# Design review of a minibinder against HutZ

Target, the heme utilization protein HutZ from a Gammaproteobacteria bacterium (possibly a single domain of it): MLATVTQGQNPAASYAPLVWLDGHCYLFLSELALHTRNLKRCSSISLVLIEAEGEAANPFSRRRITLDGSVLVVARDDSLFDRVLAEFHRRFGKVMTIIEPLADFSLFRVCLQAGRFVRGFGQAYDLSGEDLDELVHIDLGK

Starting design, a 75-residue minibinder: NNNEHVTPEEERRLKELAPRLAEMREALKDNPTAQKIISMMEEIVRGGEAAALYFLDMLYLRLKKIRAEEEAARQ

The predicted pose of the binder on its target:
Amino acid sequence: MLATVTQGQNPAASYAPLVWLDGHCYLFLSELALHTRNLKRCSSISLVLIEAEGEAANPFSRRRITLDGSVLVVARDDSLFDRVLAEFHRRFGKVMTIIEPLADFSLFRVCLQAGRFVRGFGQAYDLSGEDLDELVHIDLGK
Amino acid sequence: NNNEHVTPEEERRLKELAPRLAEMREALKDNPTAQKIISMMEEIVRGGEAAALYFLDMLYLRLKKIRAEEEAARQ
């Protein structure tokens, strides 16, 4: 799940697949999608990664990560582009041979600034460190 | 992608995409670029890869845009 900022300064929620490479998150988005136009105008983004087990379980106990930050476009001639697109090919298969060359798709690197990990009731942690790989417990029992 | 956490709608949409591509092939019969895209999408759909669904949906939206532009140009 993504949150982006519209032209009217309002939040917009959407879905797009992502990949991780070397501790960074990446999105490969078409200009046909509203979230792409939002991100090119205002780079602020929030991501929610939530545990897929939601059926019979208590929805408030689902594990989730919220990541806040901004995006930067990774140019197609950057060697990072090829490395990241290799992860998209691995995860999503041969459809990426069609998608990758389409000029309206842009690769975004998510520059993470803050994060929160929630695990069970009252167990919430701020993520810290350069790659947000350190947990700092916060008391949400209030 | 073979787990139950892919929604039933996503699985149904993948399976239903083939007849929609056949309709789009006829609608864009004079557009060689669209025909190539449709043929590649049909191959992926036959492969049954639900993980590709998001990108297949983005390609389908592109085909709809192409079709709308051609219809407008005939005006």

The site was largely hydrophobic. Target helices supplied F88, F92, K94, V95, M96, I98 and I99, a strand supplied F105, and loops added Y15, A16, P17, L32, L102 and D104. The starting binder met this surface with M40, E43 and I44 from its second helix and A52, Y54, F55, M58, L59 and R62 from its third. All structures and effects on binding described here came from a prediction model, not from experiments. Each variant was built on, and compared with, the best design up to that point, called the working design.

Variant 1. A52→V, in binder helix 3, ranked worse. The alanine had rested against target V95, whereas with valine the model could not place the binder reliably. A branched side chain may have been too bulky for this close approach, and valine is also less suited to a helix than alanine. The starting design remained the working design.

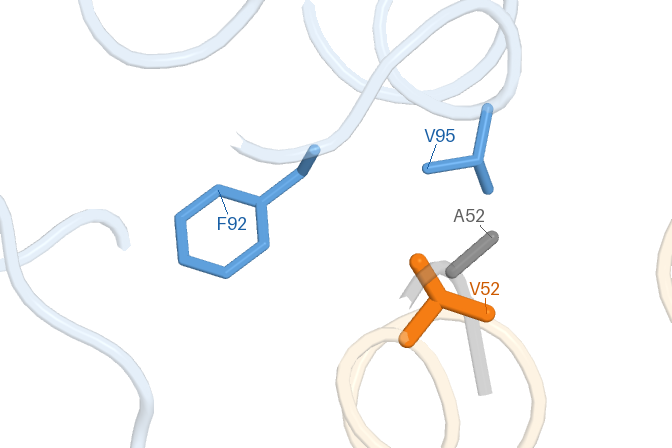
A52→V beside target F92 and V95, with the old side chain in gray, the new one in orange and target residues in blue. These views use one predicted model apiece and draw its polar contacts as dashes; some don't hold up in repeat predictions, and the text doesn't count them.

Variant 2. M58→E, in helix 3, was a far better predicted binder. Glutamate lay against target F105 as methionine had, while binder I37 gained contact with target I98 and binder E49 formed a salt bridge with target K94. Glutamate can offer its methylene groups to a ring while leaving its charge in water, which may have suited a partly exposed position. The new contacts elsewhere suggested that the binder had also settled differently. This became the working design.

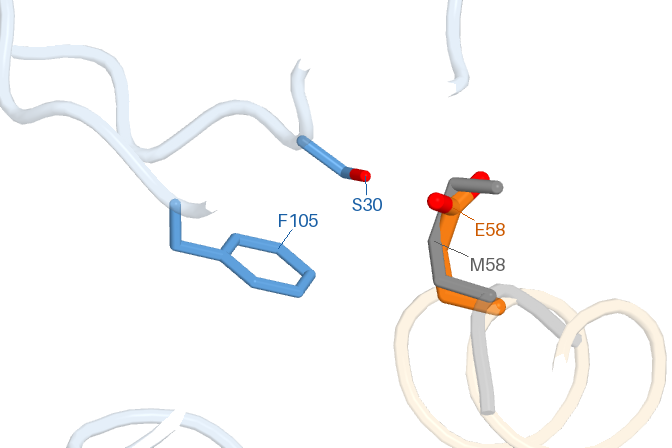
M58→E with target S30 and F105.

Variant 3. With F55→L, in helix 3, predicted affinity was far lower. The phenylalanine had occupied a hydrophobic pocket formed by target P17, F88, F92, V95, M96, I99 and F105, and the leucine variant had no dependable binding position. Leucine is hydrophobic too, but it probably lacked the reach and flat face needed to fill this pocket. F55 was retained.

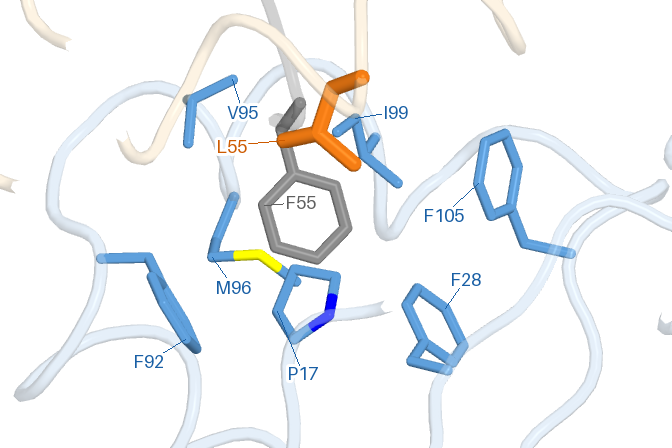
F55→L among target P17, F28, F92, V95, M96, I99 and F105.

Variant 4. Y54→F, in helix 3, was predicted to bind far worse. The ring still lay along target Y15, A16 and P17 and now touched H35 as well. Elsewhere, binder E43 and A51 gained contact with target K94 and F92, but binder I37 left target I98, binder I44 left K94, and the E49 salt bridge broke. No hydrogen bond had been identified for the tyrosine hydroxyl, so its role was unclear, though removing it seemed to shift the whole interface. The change was dropped.

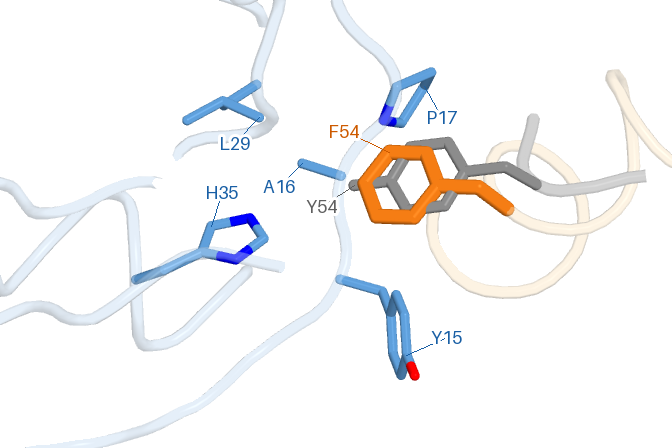
Y54→F near target Y15, A16, P17, L29 and H35.

Variant 5. E49→D, in the loop before helix 3, was predicted to destabilize the complex. Glutamate had lain against target K94 and paired with its charge, while aspartate only grazed target F92. Binder L56 also lost a contact with target V95, and binder R62 gained one with target L32. The charge was the same, so the shorter side chain probably just failed to reach the lysine. E49 stayed.

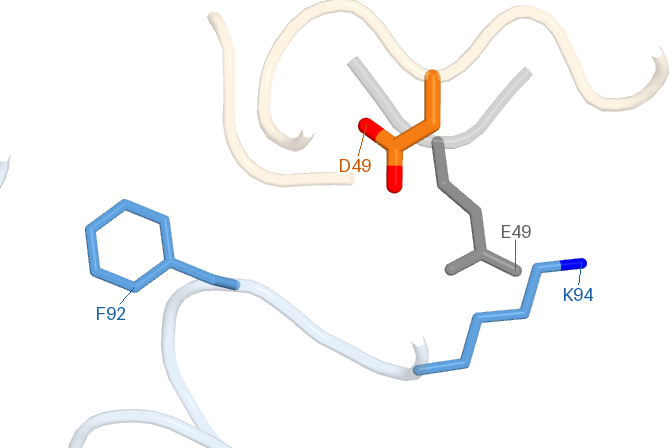
E49→D with target F92 and K94.

Variant 6. M40→Q, in helix 2, ranked better. Both side chains leaned on target I98, so the contacts did not explain the gain. Glutamine is close to methionine in length, and its polar end may have been more comfortable at the edge of the hydrophobic patch. The change joined E58 in the working design.

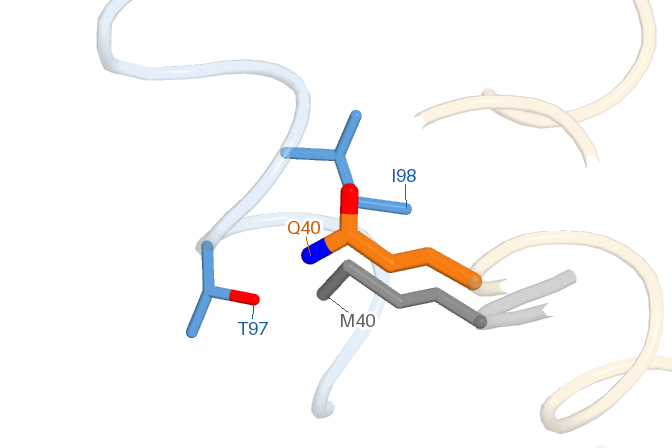
M40→Q next to target T97 and I98.

Variant 7. E49→M in the loop and E58→Y in helix 3 together gave a far poorer predicted binder. The glutamates had provided the salt bridge to target K94 and a contact with target F105, and without them the model found no convincing complex. Methionine could not pair with the lysine, and tyrosine may have crowded the area around F105, but their effects could not be separated. Neither was kept.

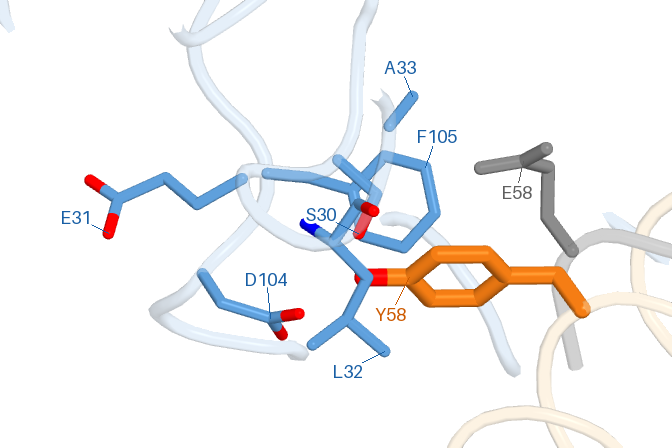
E58→Y, with the variant laid onto the earlier design's pose, near target S30, L32, D104 and F105.

Variant 8. For L56→F, in helix 3, predicted affinity was much lower. Leucine had touched target V95, but phenylalanine made no lasting contact with the target. Binder A52 also lost V95, and F55 lost target F88 and F105, while binder A51, E58 and L61 picked up target F92, S30 and L32, respectively. The larger ring seemed to displace the helix and loosen F55 in its pocket. L56 was retained.

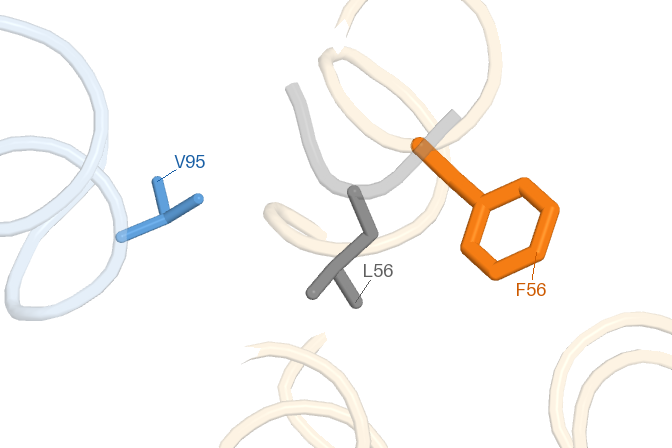
L56→F beside target V95.

Variant 9. F55→I ranked far worse. As with leucine, the extensive contacts of the phenylalanine gave way to a complex that could not be modelled with confidence. Both aliphatic replacements behaving this way suggested that the pocket needed an aromatic ring's size and shape as well as hydrophobicity. The working design was unchanged.

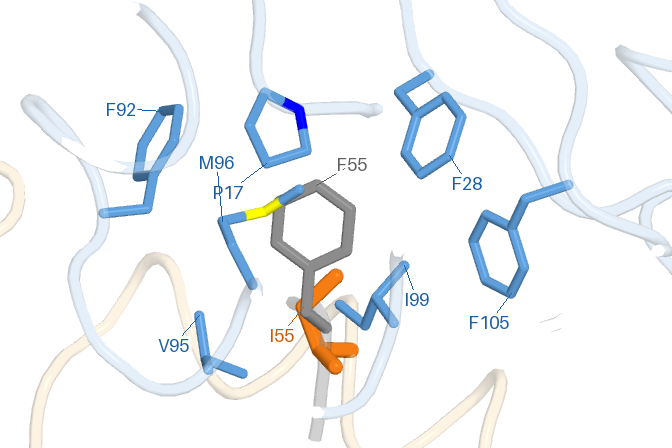
F55→I among target P17, F28, F92, V95, M96, I99 and F105.

Variant 10. Y54→V and F55→W, neighbours in helix 3, were together predicted to destabilize the complex greatly. Valine kept target Y15 and P17 but exchanged A16 for F92. Tryptophan kept most of the pocket contacts, reaching target F28 and losing F105, and binder L56 came away from target V95. The indole may have been too large, the valine too small, or both. The pair was discarded.

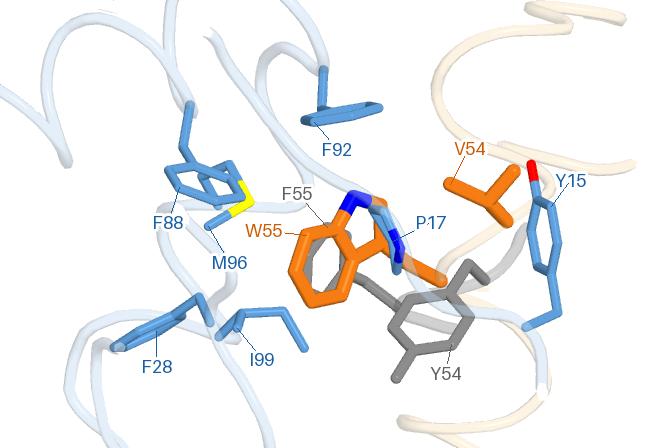
F55→W and Y54→V with target Y15, P17, F28, F88, F92, M96 and I99.

Variant 11. E11→M and P19→A, both in helix 1, produced a better predicted binder. Neither position made sustained contact with the target before or after, so the contacts offered no explanation. Replacing a proline within a helix can steady the fold, which was a plausible indirect cause, but neither change was tested alone. Both entered the working design.

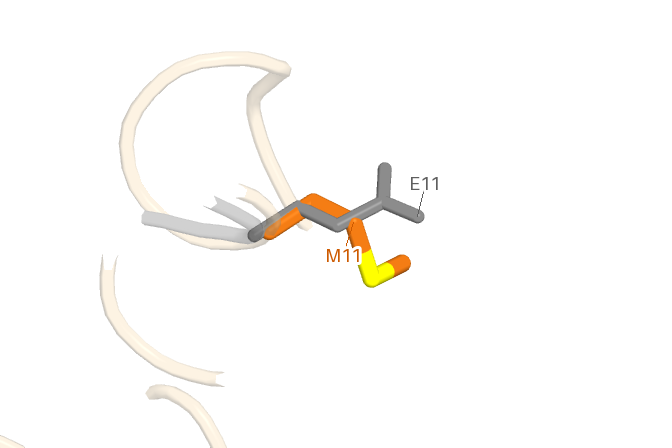
E11→M, with no target residue close enough to be drawn.

Variant 12. E16→I in helix 1 and F55→Y in helix 3 left predicted affinity about the same. Binder position 16 stayed clear of the target. Tyrosine preserved all the pocket contacts of phenylalanine and added a hydrogen bond to the backbone of target F28. The pocket thus appeared to accept a hydroxyl, perhaps because that bond repaid the cost of burying it, although an offsetting effect of I16 could not be excluded. The working design kept E16 and F55.

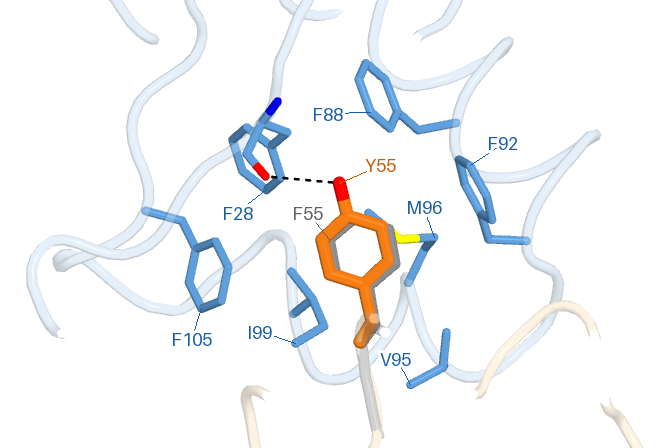
F55→Y among target F28, F88, F92, V95, M96, I99 and F105.

Variant 13. Y54→K was predicted to bind worse. Lysine reached target Y15 and P17 but lost A16, probably because a flexible chain covered this loop less well than a ring. The penalty was smaller than with phenylalanine, hinting that a polar tip also mattered here. Tyrosine, which offered both features, was retained.

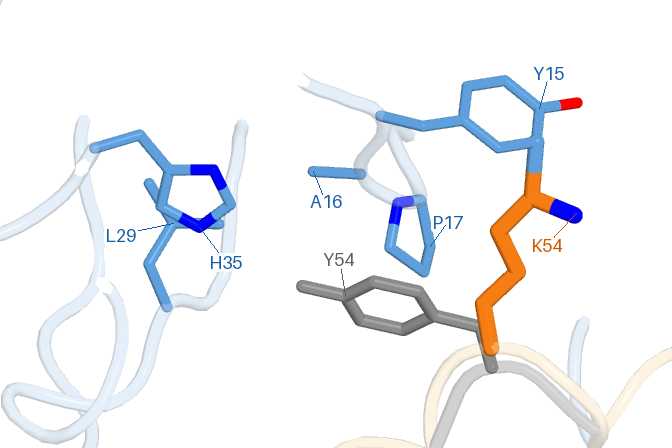
Y54→K near target Y15, A16, P17, L29 and H35.

Variant 14. N2→D, in the binder's N-terminal loop, ranked about the same. Neither residue engaged the target, and an added charge away from the interface would be expected to matter little. The change was not carried forward.

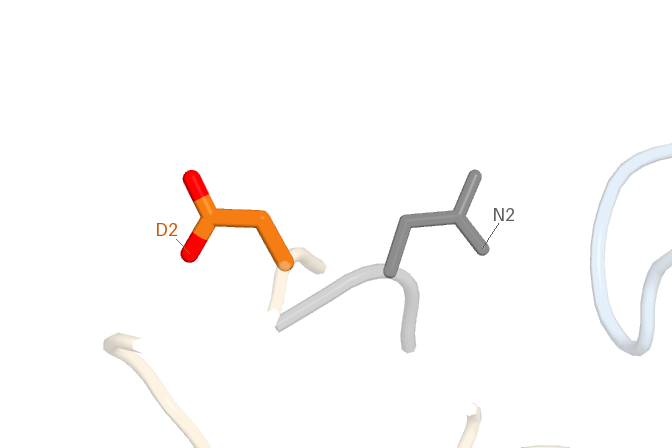
N2→D, with the old binder laid onto the new pose and no target residue close enough to be drawn.

Variant 15. L59→M, in helix 3, was a poorer predicted binder. Methionine kept leucine's contacts with target I98 and I99 and extended to L102. The extra reach brought no benefit, possibly because compact leucine fitted the two isoleucines more snugly and had less flexibility to lose on binding. L59 stayed.

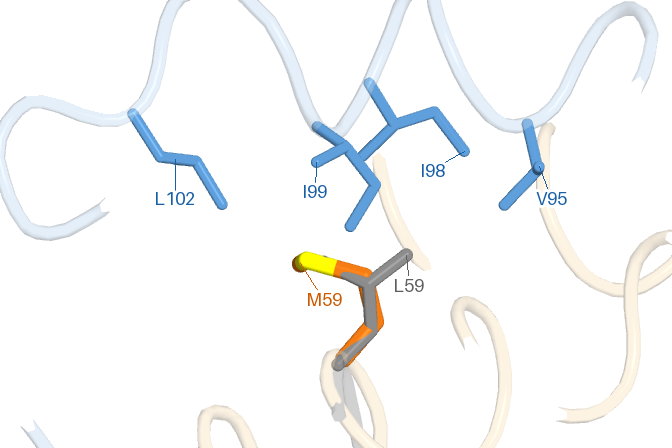
L59→M against target V95, I98, I99 and L102.

Variant 16. With E43→Y in helix 2 and L56→F in helix 3, the design ranked far worse. Binder E43 had been salt-bridged to target K94 at the start but by now only brushed it, as did the tyrosine. F56 again lost target V95, as did binder A52, while binder A51 and E58 again met target F92 and S30. Binder I44 moved from target K94 to I98, and Y54 lost target A16. Since L56→F alone had carried a large penalty, it probably accounted for much of this one, leaving the effect of Y43 unknown. Neither change was kept.

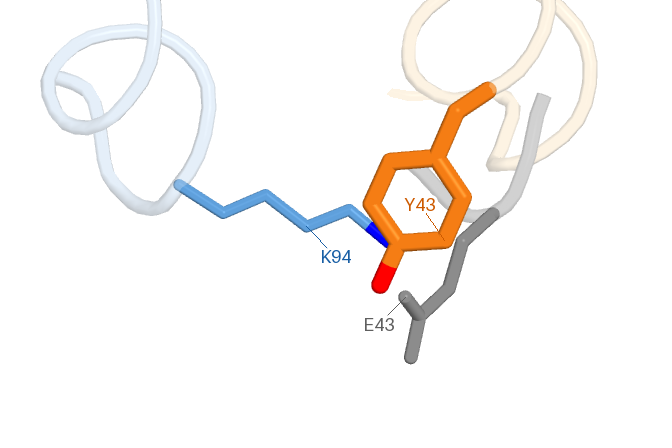
E43→Y beside target K94.

Variant 17. L59→F, in helix 3, was predicted to bind far worse. Leucine had nestled against target I98 and I99, whereas the phenylalanine variant could not be positioned with any certainty. Taken with the methionine result, this suggested a space suited to leucine's shape, with little room for a rigid ring. The change was dropped.

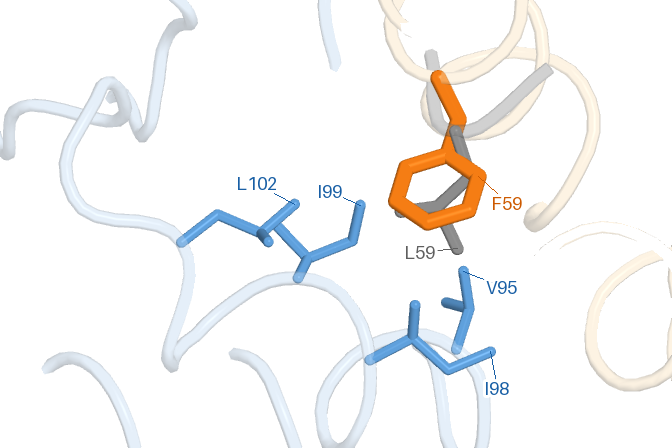
L59→F against target V95, I98, I99 and L102.

The best design overall was that of variant 11, carrying E11→M, P19→A, M40→Q and M58→E. It ranked far better than the start, and its interface was predicted with confidence.

Final design: NNNEHVTPEEMRRLKELAARLAEMREALKDNPTAQKIISQMEEIVRGGEAAALYFLDELYLRLKKIRAEEEAARQ

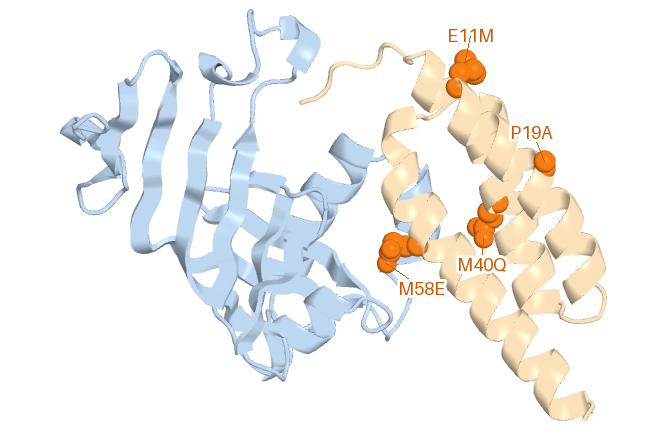
The final complex, with the target in pale blue, the binder in pale orange and the side chains that differ from the start as orange spheres.

Against this target, the predictions favored an interface carried by binder helix 3, with an aromatic ring at position 55 filling the pocket between target P17, F88, F92, V95, M96, I99 and F105. Phenylalanine served there and tyrosine appeared tolerated, while leucine and isoleucine were strongly disfavored and tryptophan was tried only in a pair that ranked far worse. Around that ring, the model preferred tyrosine at 54 along the target's Y15 to P17 loop, alanine at 52 and leucine at 56 against target V95, and leucine at 59 against target I98 and I99.

Toward the edges, the predictions favored long polar side chains: glutamate at 58 by target F105, glutamine at 40 by target I98, and glutamate at 49 to reach target K94. Binder I44 against target K94 and V95, R62 paired with target D104, and K65 against target L32 completed the modelled interface but were never varied. The changes to avoid, on these predictions, were added bulk at 52, 56 or 59, a shorter acid at 49, and loss of either the ring or the hydroxyl at 54.